# A nanobody against a MarR family regulator

The surface this nanobody covers is mostly helical, with adjoining loops and a little strand, and it mixes leucines with charged side chains. It belongs to a MarR family transcriptional regulator from Rhodospirillales. Every structure and outcome here comes from computation, and none has been measured.

Target sequence: MFGVEDEATEAAVRAYVKLMRASHAVLARTQARLAAAGLTHVQLGVLEALLHLGPLTQRDLTRKLLTSPGNLTDVIDKLARRGLVERVQCPEDRRSVRVVLTADGRRFIEELFPRHAGDIAAAMGGLDGKDLAALDALLRRLGLAAAGD

Starting nanobody: QVQLQESGGGLVQAGGSLRLSCAASGRTSSLYAMGWFRQAPGKEREFVATISLISGYTYYTDSVKGRFTISRDNAKNTVYLQMNSLKPDDTAVYYCAAEDPLGYLLRSQGSYDYWGQGTQVTVSS

The predicted pose of the binder on its target:
């Protein structure tokens, strides 16, 4: 590798490149259904987080998604214009605003998610159950270490 | 890093009630959710209920809706499962579980990194 002489550094770089390229390939294989539903992957991520965790602030969503959307405010605004989410002021702290699923938003993601999960399973189908479990464990260790926990 | 301790299991007649508790200790400030799973003899562990430690939002498996209530006391780092109208089919070892920041499929046991030792619930007919 150009300018990389240390075996540990070279191994890290090789793994990083494969992580990035495999991620992009899996996202590409799951794009069609989301595009048909009028969603980006980031928009889907917001809906999934709200479905599973309930109401969250934008700060919570940013932290939970571990992505770098350029403007999460814009993502939430677009979902709100579609009637899928809304912003609600916290009764205990009027400076705290939470994003919540609307009734329509909940129904929308509850119908979409099982089908999307099927697309993910197909995209991940090059790995058997043992390999998926091993990958899951490695990604958990990596993600927790990189996030500083 | 996080330890979970269940309590409150026991033997109860059908139609009766039990309240399970799960106390979390250690580095609990990073936890996003806690929940309950159960495993009957010869069966796989299955999801029962979960609560978001951030929002208080709750989810239940269909077979326990209306009968079980999950709640939290963040000051004590404790989650409770109030089980009413118990049925023999509820007989199982009940496990408390806690989710780290990377998990969000709260109905999947694979999303939970921390587990208790389990507490037995036996419902006699």
């Amino acid at each position: 590798m150009f300018g990389v002489e240390d075996e540990a550094t070279e191994a890290a770089v090789r793994a990083y490149v494969k992580l990035m390229r495999a991620s992009h390939a899996v996202l590409a294989r799951t794009q069609a259904r989301l595009a048909a539903a009028g969603l980006t992957h980031v928009q889907l991520g917001v809906l999934e987080a709200l479905l599973h965790l309930g109401p969250l602030t934008q700060r919570d969503l940013t932290r939970k998604l571990l992505t770098s959307p350029g403007n999460l405010t814009d993502v939430i605004d677009k979902l709100a214009r579609r009637g899928l989410v809304e912003r609600v002021q916290c009764p205990e702290d009027r400076r705290s605003v939470r994003v919540v699923l609307t009734a329509d938003g909940r129904r929308f993601i509850e119908e979409l998610f099982p089908r999307h999960a099927g697309d993910i399973a197909a995209a991940m189908g090059g790995l058997d159950g043992k390999d998926l479990a091993a990958l899951d464990a490695l990604l958990r260790r990596l993600g927790l270490a990189a996030a500083g926990d | 890093q996080v330890q979970l301790q269940e309590s409150g299991g026991g033997l109860v007649q059908a139609g009766g009630s039990l309240r399970l508790s799960c106390a979390a200790s250690g580095r609990t400030s990073s936890l996003y959710a806690m929940g309950w799973f159960r495993q009957a003899p010869g069966k796989e562990r299955e999801f029962v209920a979960t609560i978001s430690l951030i929002s208080g939002y709750t989810y239940y498996t269909d077979s326990v809706k209306g009968r079980f209530t999950i709640s939290r006391d963040n000051a004590k780092n404790t989650v409770y499962l109030q089980m009413n109208s118990l049925k023999p089919d509820d007989t199982a070892v009940y496990y408390c579980a806690a989710e780290d920041p990377l998990g969000y499929l709260l109905r999947s046991q694979g999303s939970y990194d921390y587990w208790g030792q389990g507490t037995q619930v036996t419902v006699s007919s």

Numbering runs sequentially along each chain, without an antibody numbering scheme. Each step makes substitutions in the reference, the best binder so far. At first this is the starting nanobody, which the model cannot place reliably on the target.

## The binder's CDR2 and CDR3 loops

What happens with S52Q+I54F, which puts larger side chains at two CDR2 positions? Prediction: the pair is damaging. Neither version docks convincingly, so no contact can explain the result.

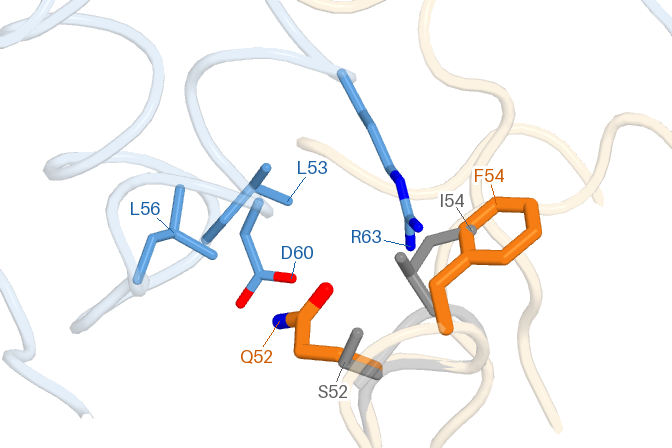
S52Q+I54F near target L53, L56, D60 and R63, with the old binder laid onto the new pose, old side chains gray, new ones orange and target residues blue. Here and below, any dashes link polar atoms that lie close in one sampled model; the text follows the consensus of the predictions, so the two can differ.

How about S55R+Y104W, a positive charge in CDR2 and a larger ring in CDR3? Prediction: the modelled affinity falls. The pose remains uncertain, and the two effects cannot be separated.

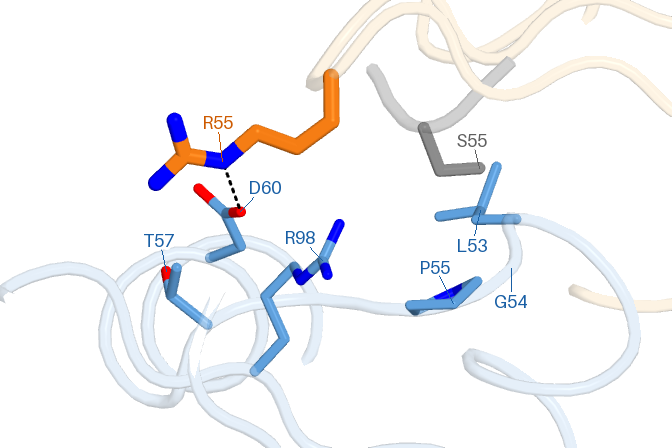
S55R with target L53, G54, P55, T57, D60 and R98.

What does Y57S+G103E do, removing a CDR2 ring and making a CDR3 glycine acidic? Prediction: it is expected to hurt. Again there is no dependable interface to interpret.

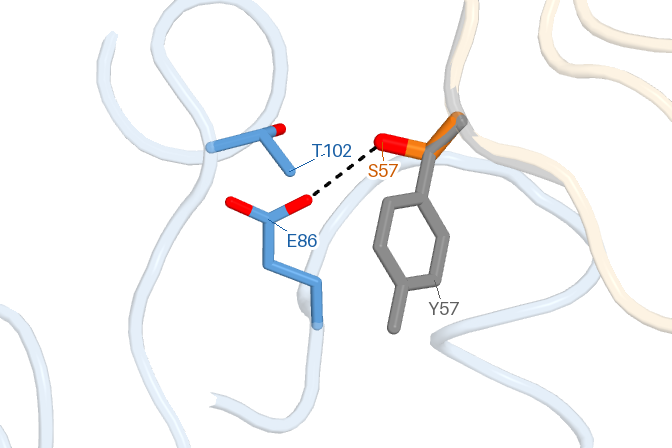
Y57S with target E86 and T102, the old binder laid onto the new pose.

And Y57N alone, a small amide in place of that ring? Prediction: binding is weaker in the model. This suggests tyrosine is preferable here, although without a settled pose the reason is unknown. The starting nanobody is still the reference.

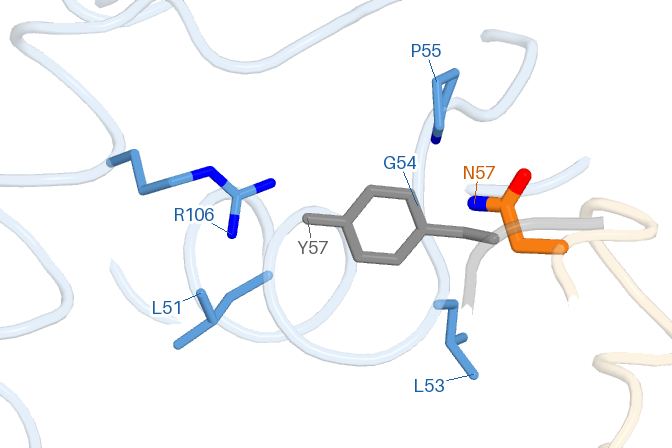
Y57N with target L51, L53, G54, P55 and R106.

## Around target K64 and L144

What follows from D100G, which strips an acidic side chain from CDR3? Prediction: the substitution is advantageous, and it becomes the reference. The nanobody now settles into a defined pose, with the backbone of G100 hydrogen bonded to target K64. Glycine takes little room and can adopt backbone angles that other residues resist, so it may let the loop approach the target more closely.

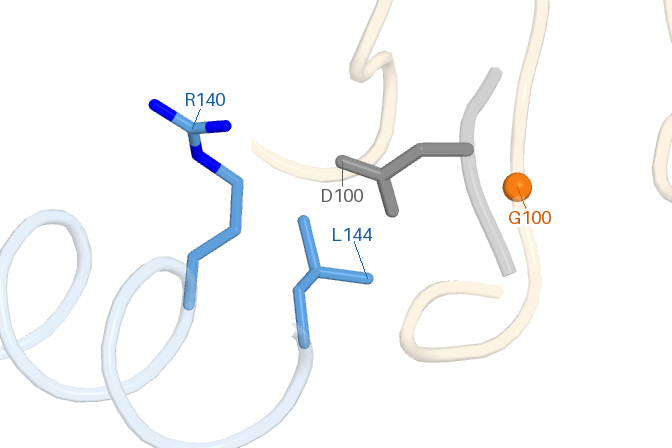
D100G with target R140 and L144.

How does the same loop take P101L+L102F? Prediction: the computed affinity rises, and both substitutions are carried forward. Binder P101 rested against target L144 and D149, whereas L101 lies against K64 and L66 and makes a backbone hydrogen bond to K64. At binder position 102, phenylalanine keeps the leucine's contacts with target G143 and L144 and exchanges R140 for L66.

A broad nonpolar ring plausibly suits the space between two target leucines, and replacing proline relaxes a backbone constraint. Elsewhere, binder R27, Y32 and Y59 gain hydrogen bonds to the backbone of target G148, K64 and L51, respectively. Neither substitution can be credited alone.

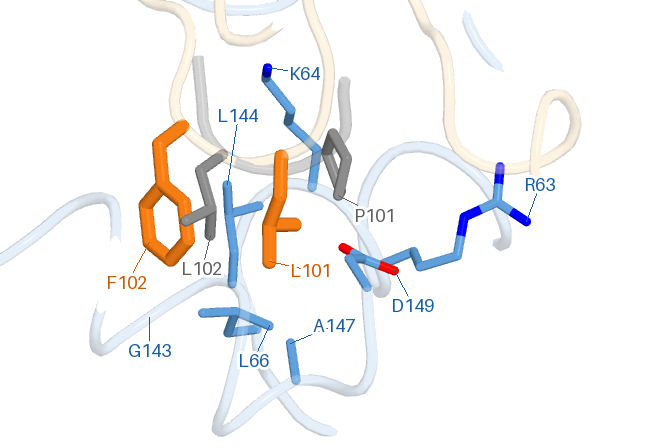
P101L+L102F with target R63, K64, L66, G143, L144, A147 and D149.

What about more nonpolar bulk in CDR1 and CDR3, with S29L+G100F? Prediction: the effect is negative, so the reference stands. Binder residue 29 only grazes target R63, whether it is serine or leucine. F100 packs against target L144 and A147 but gives up the glycine's backbone bond to K64, and binder Y104 loses its hydrogen bond to target E48. The ring may displace the loop, costing more in polar contacts than it earns in packing.

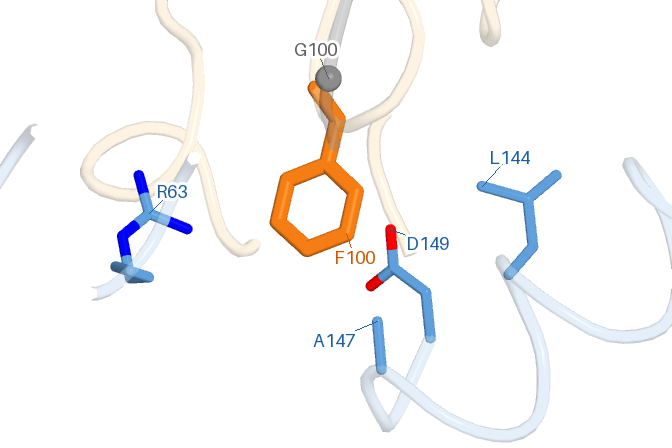
G100F with target R63, L144, A147 and D149.

## The target's stretch from E48 to L56

What comes of S52T+Y59D, both in CDR2? Prediction: modelled binding is weaker, and the pair is dropped. T52 still touches target L53 but lacks the serine's hydrogen bond to its backbone. Binder Y59 lay against target H52 and bonded to the backbone of L51 and H52, while D59 makes no lasting contact. Aspartate is probably too short to reach, and is a poor partner for backbone carbonyls. Binder Y32 also loses its bonds to the backbone of target D60 and K64.

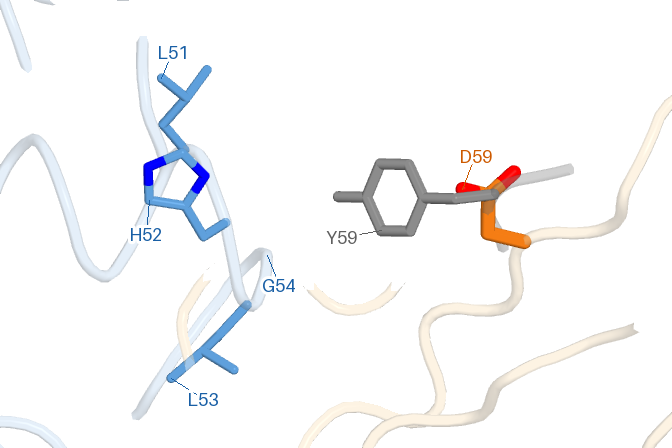
Y59D with target L51, H52, L53 and G54.

Where does I54P+L105Y lead, with a proline in CDR2 and an aromatic ring in CDR3? Prediction: the computed affinity rises sharply, making this the new reference. Binder I54 touched target L56 and D60, and P54 keeps only L56. Binder L105 merely brushed target H52, but Y105 spreads across E48, A49, H52, L53 and K64, while its neighbour Y104 leaves target F113.

Tyrosine, a flat ring with a polar tip, seems well matched to such a mixed patch, and proline may stiffen CDR2 in a useful shape. The contacts change most at position 105, but that does not establish which substitution supplies the gain.

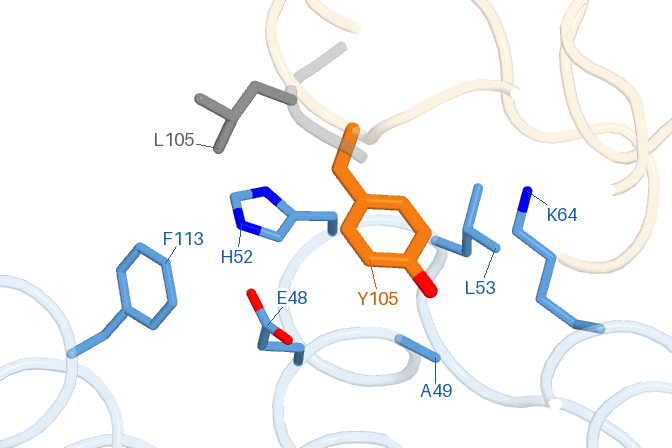
L105Y with target E48, A49, H52, L53, K64 and F113.

## Across the three binder loops

What if S55N+F102L lengthens a polar CDR2 side chain and restores the CDR3 leucine? Prediction: the change is expected to hurt, and it is not kept. N55 preserves the serine's contacts and adds a hydrogen bond to the backbone of target P55. L102, however, lets go of target L66 and returns to R140. Binder Y32 loses its bond to the K64 backbone, Y57 leaves target G54, and Y105 leaves E48. The result fits a preference for phenylalanine at 102, though the asparagine may share the blame.

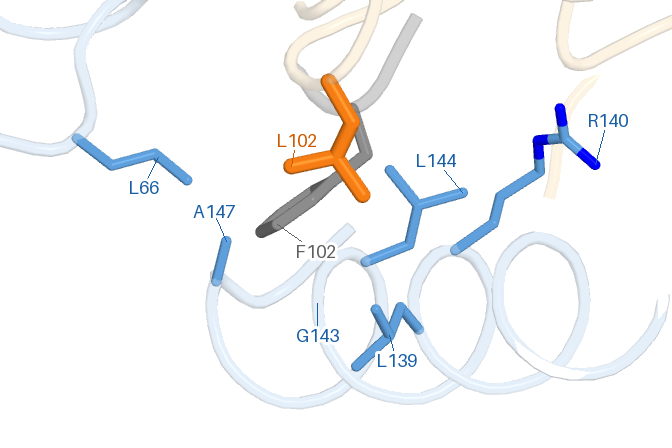
F102L with target L66, L139, R140, G143, L144 and A147.

Does the hydroxyl removed by Y114F, at the end of CDR3, matter? Prediction: the substitution is tolerated, with no clear gain, so the reference keeps its tyrosine. Y114 only skims target L144 and D149, while F114 packs against L144. That added nonpolar contact apparently counts for little.

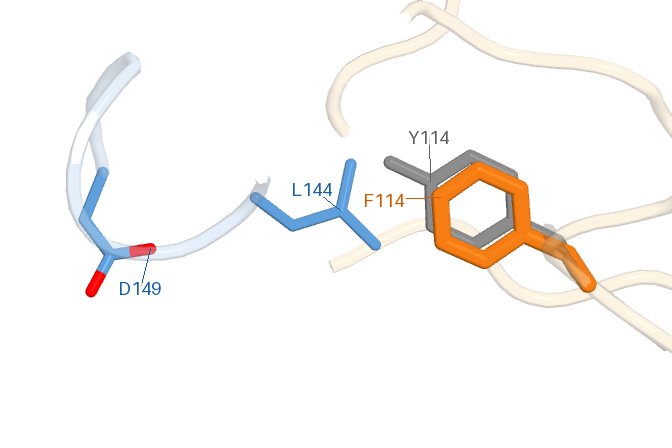
Y114F with target L144 and D149.

How do two branched side chains fare in S52T+G100V? Prediction: the modelled affinity falls, and neither is retained. This time T52 keeps the hydrogen bond to the target's L53 backbone, and V100 keeps the one to K64, so the local contacts do not explain the loss. Farther away, binder Y32 loses its bonds to the backbone of target D60 and K64, and F102 leaves L66, although L101 gains contacts. Branching so near the main chain may shift the loops. Both S52T pairs cost Y32 those bonds, but threonine is never tested alone.

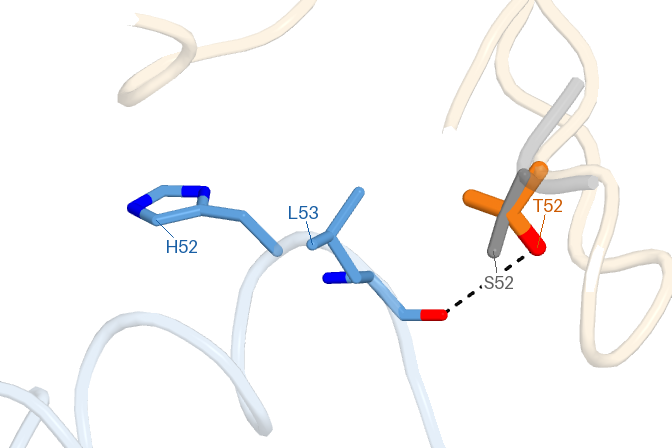
S52T with target H52 and L53.

What is the effect of P54L+Y112E, a leucine in CDR2 and an acid in CDR3? Prediction: the pair is damaging, leaving the reference in place. L54 touches target L56 and D60, as the original isoleucine did. Binder Y112 hardly met target R140, whereas E112 bonds to it through the backbone, without a salt bridge. Binder Q1 and S111 gain hydrogen bonds too, but Y32 loses its hold on target D60, and Y59 its bond to the H52 backbone. One reading is that proline helps keep these neighbours positioned.

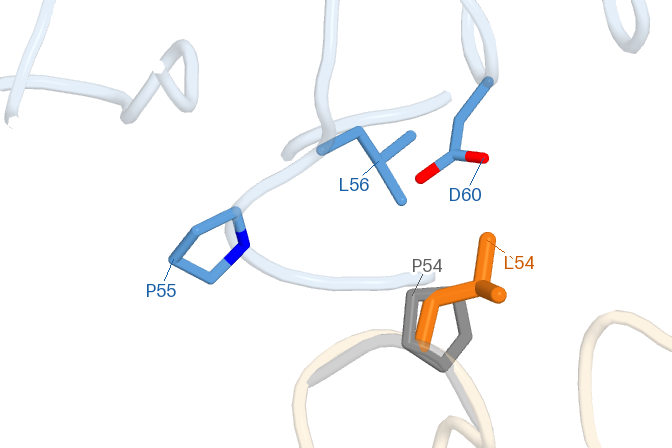
P54L with target P55, L56 and D60.

What happens when E99Y+D113T removes two negative charges from CDR3? Prediction: binding is about unchanged in the model, and the reference stays. Binder E99 formed a salt bridge with target K64, and D113 formed one with R140 while touching L144. Both bridges disappear, with Y99 resting on target L53 and T113 on R140. Binder L101 gains contacts with target K64 and L66, while Y105 loses E48, A49 and L53. The new packing may compensate, or the bridges may be worth little, as is common when charges are exposed to water.

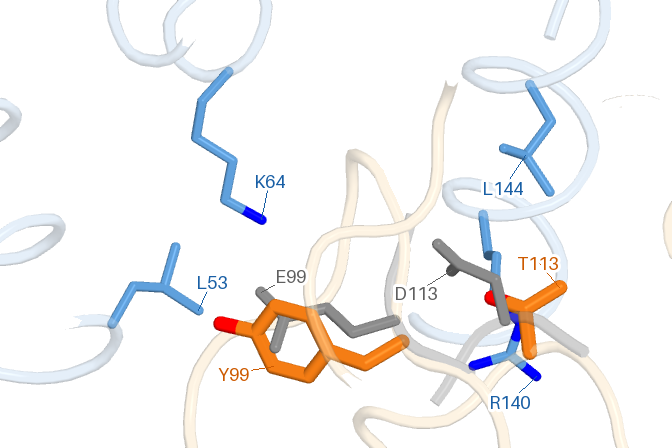
E99Y+D113T with target L53, K64, R140 and L144.

And Y59Q+Y105D, which replaces a tyrosine in CDR2 and another in CDR3? Prediction: the effect is roughly neutral, so the reference is unchanged. Q59 maintains the hydrogen bond to the target's H52 backbone, probably because glutamine has the reach and the donor group that aspartate lacked. D105 retains only target H52 from the tyrosine's broad footprint, and binder G100 and F102 lose contacts with K64 and L66. Binder Y57 moves onto target H52 and L53, perhaps making up some of the difference. The contacts do not fully explain this tolerance, which cautions against crediting Y105 alone for the earlier gain.

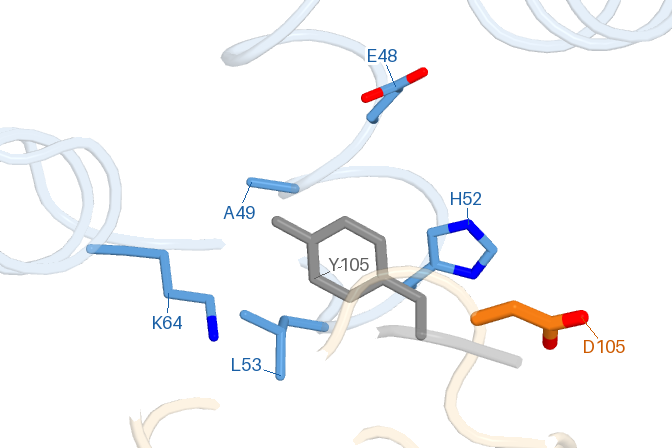
Y105D with target E48, A49, H52, L53 and K64.

## The complex and the target's preferences

The best design carries I54P+D100G+P101L+L102F+L105Y. Its predicted binding is much stronger than that of the starting nanobody, and the model places it with confidence.

Final nanobody: QVQLQESGGGLVQAGGSLRLSCAASGRTSSLYAMGWFRQAPGKEREFVATISLPSGYTYYTDSVKGRFTISRDNAKNTVYLQMNSLKPDDTAVYYCAAEGLFGYYLRSQGSYDYWGQGTQVTVSS

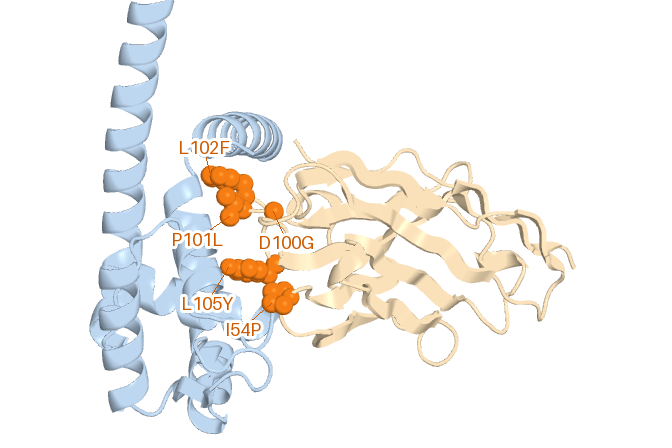
The whole final complex, with the target pale blue, the binder pale orange and side chains that differ from the start as orange spheres.

The predictions favor a binder that grips target K64 and the backbone around it. Binder G100 and G103 bond to K64 through their own backbone, while Y32 bonds to the backbone of D60 and K64. Glycine is preferred at 100, where it outperforms aspartate and where pairs containing valine or phenylalanine fare worse. Nearby, the models favor L101 together with an aromatic F102, whose ring spans target L66, G143 and L144.

Along target H52 to L56, they favor small hydrogen-bonding serines at binder 52 and 55, proline at 54, tyrosine at 57, and a long donor such as tyrosine or glutamine at 59. Binder Y104 and Y105 cover the patch around target E48, although the ring at 105 can be replaced in at least one combination.

The salt bridges from binder 99 and 113 and the hydroxyl at 114 appear negotiable. The changes to avoid, on these mostly paired predictions, are added bulk at 52 or 100, a short acid at 59, and substitutions that gain a local contact while loosening Y32 or Y59 from the target's backbone.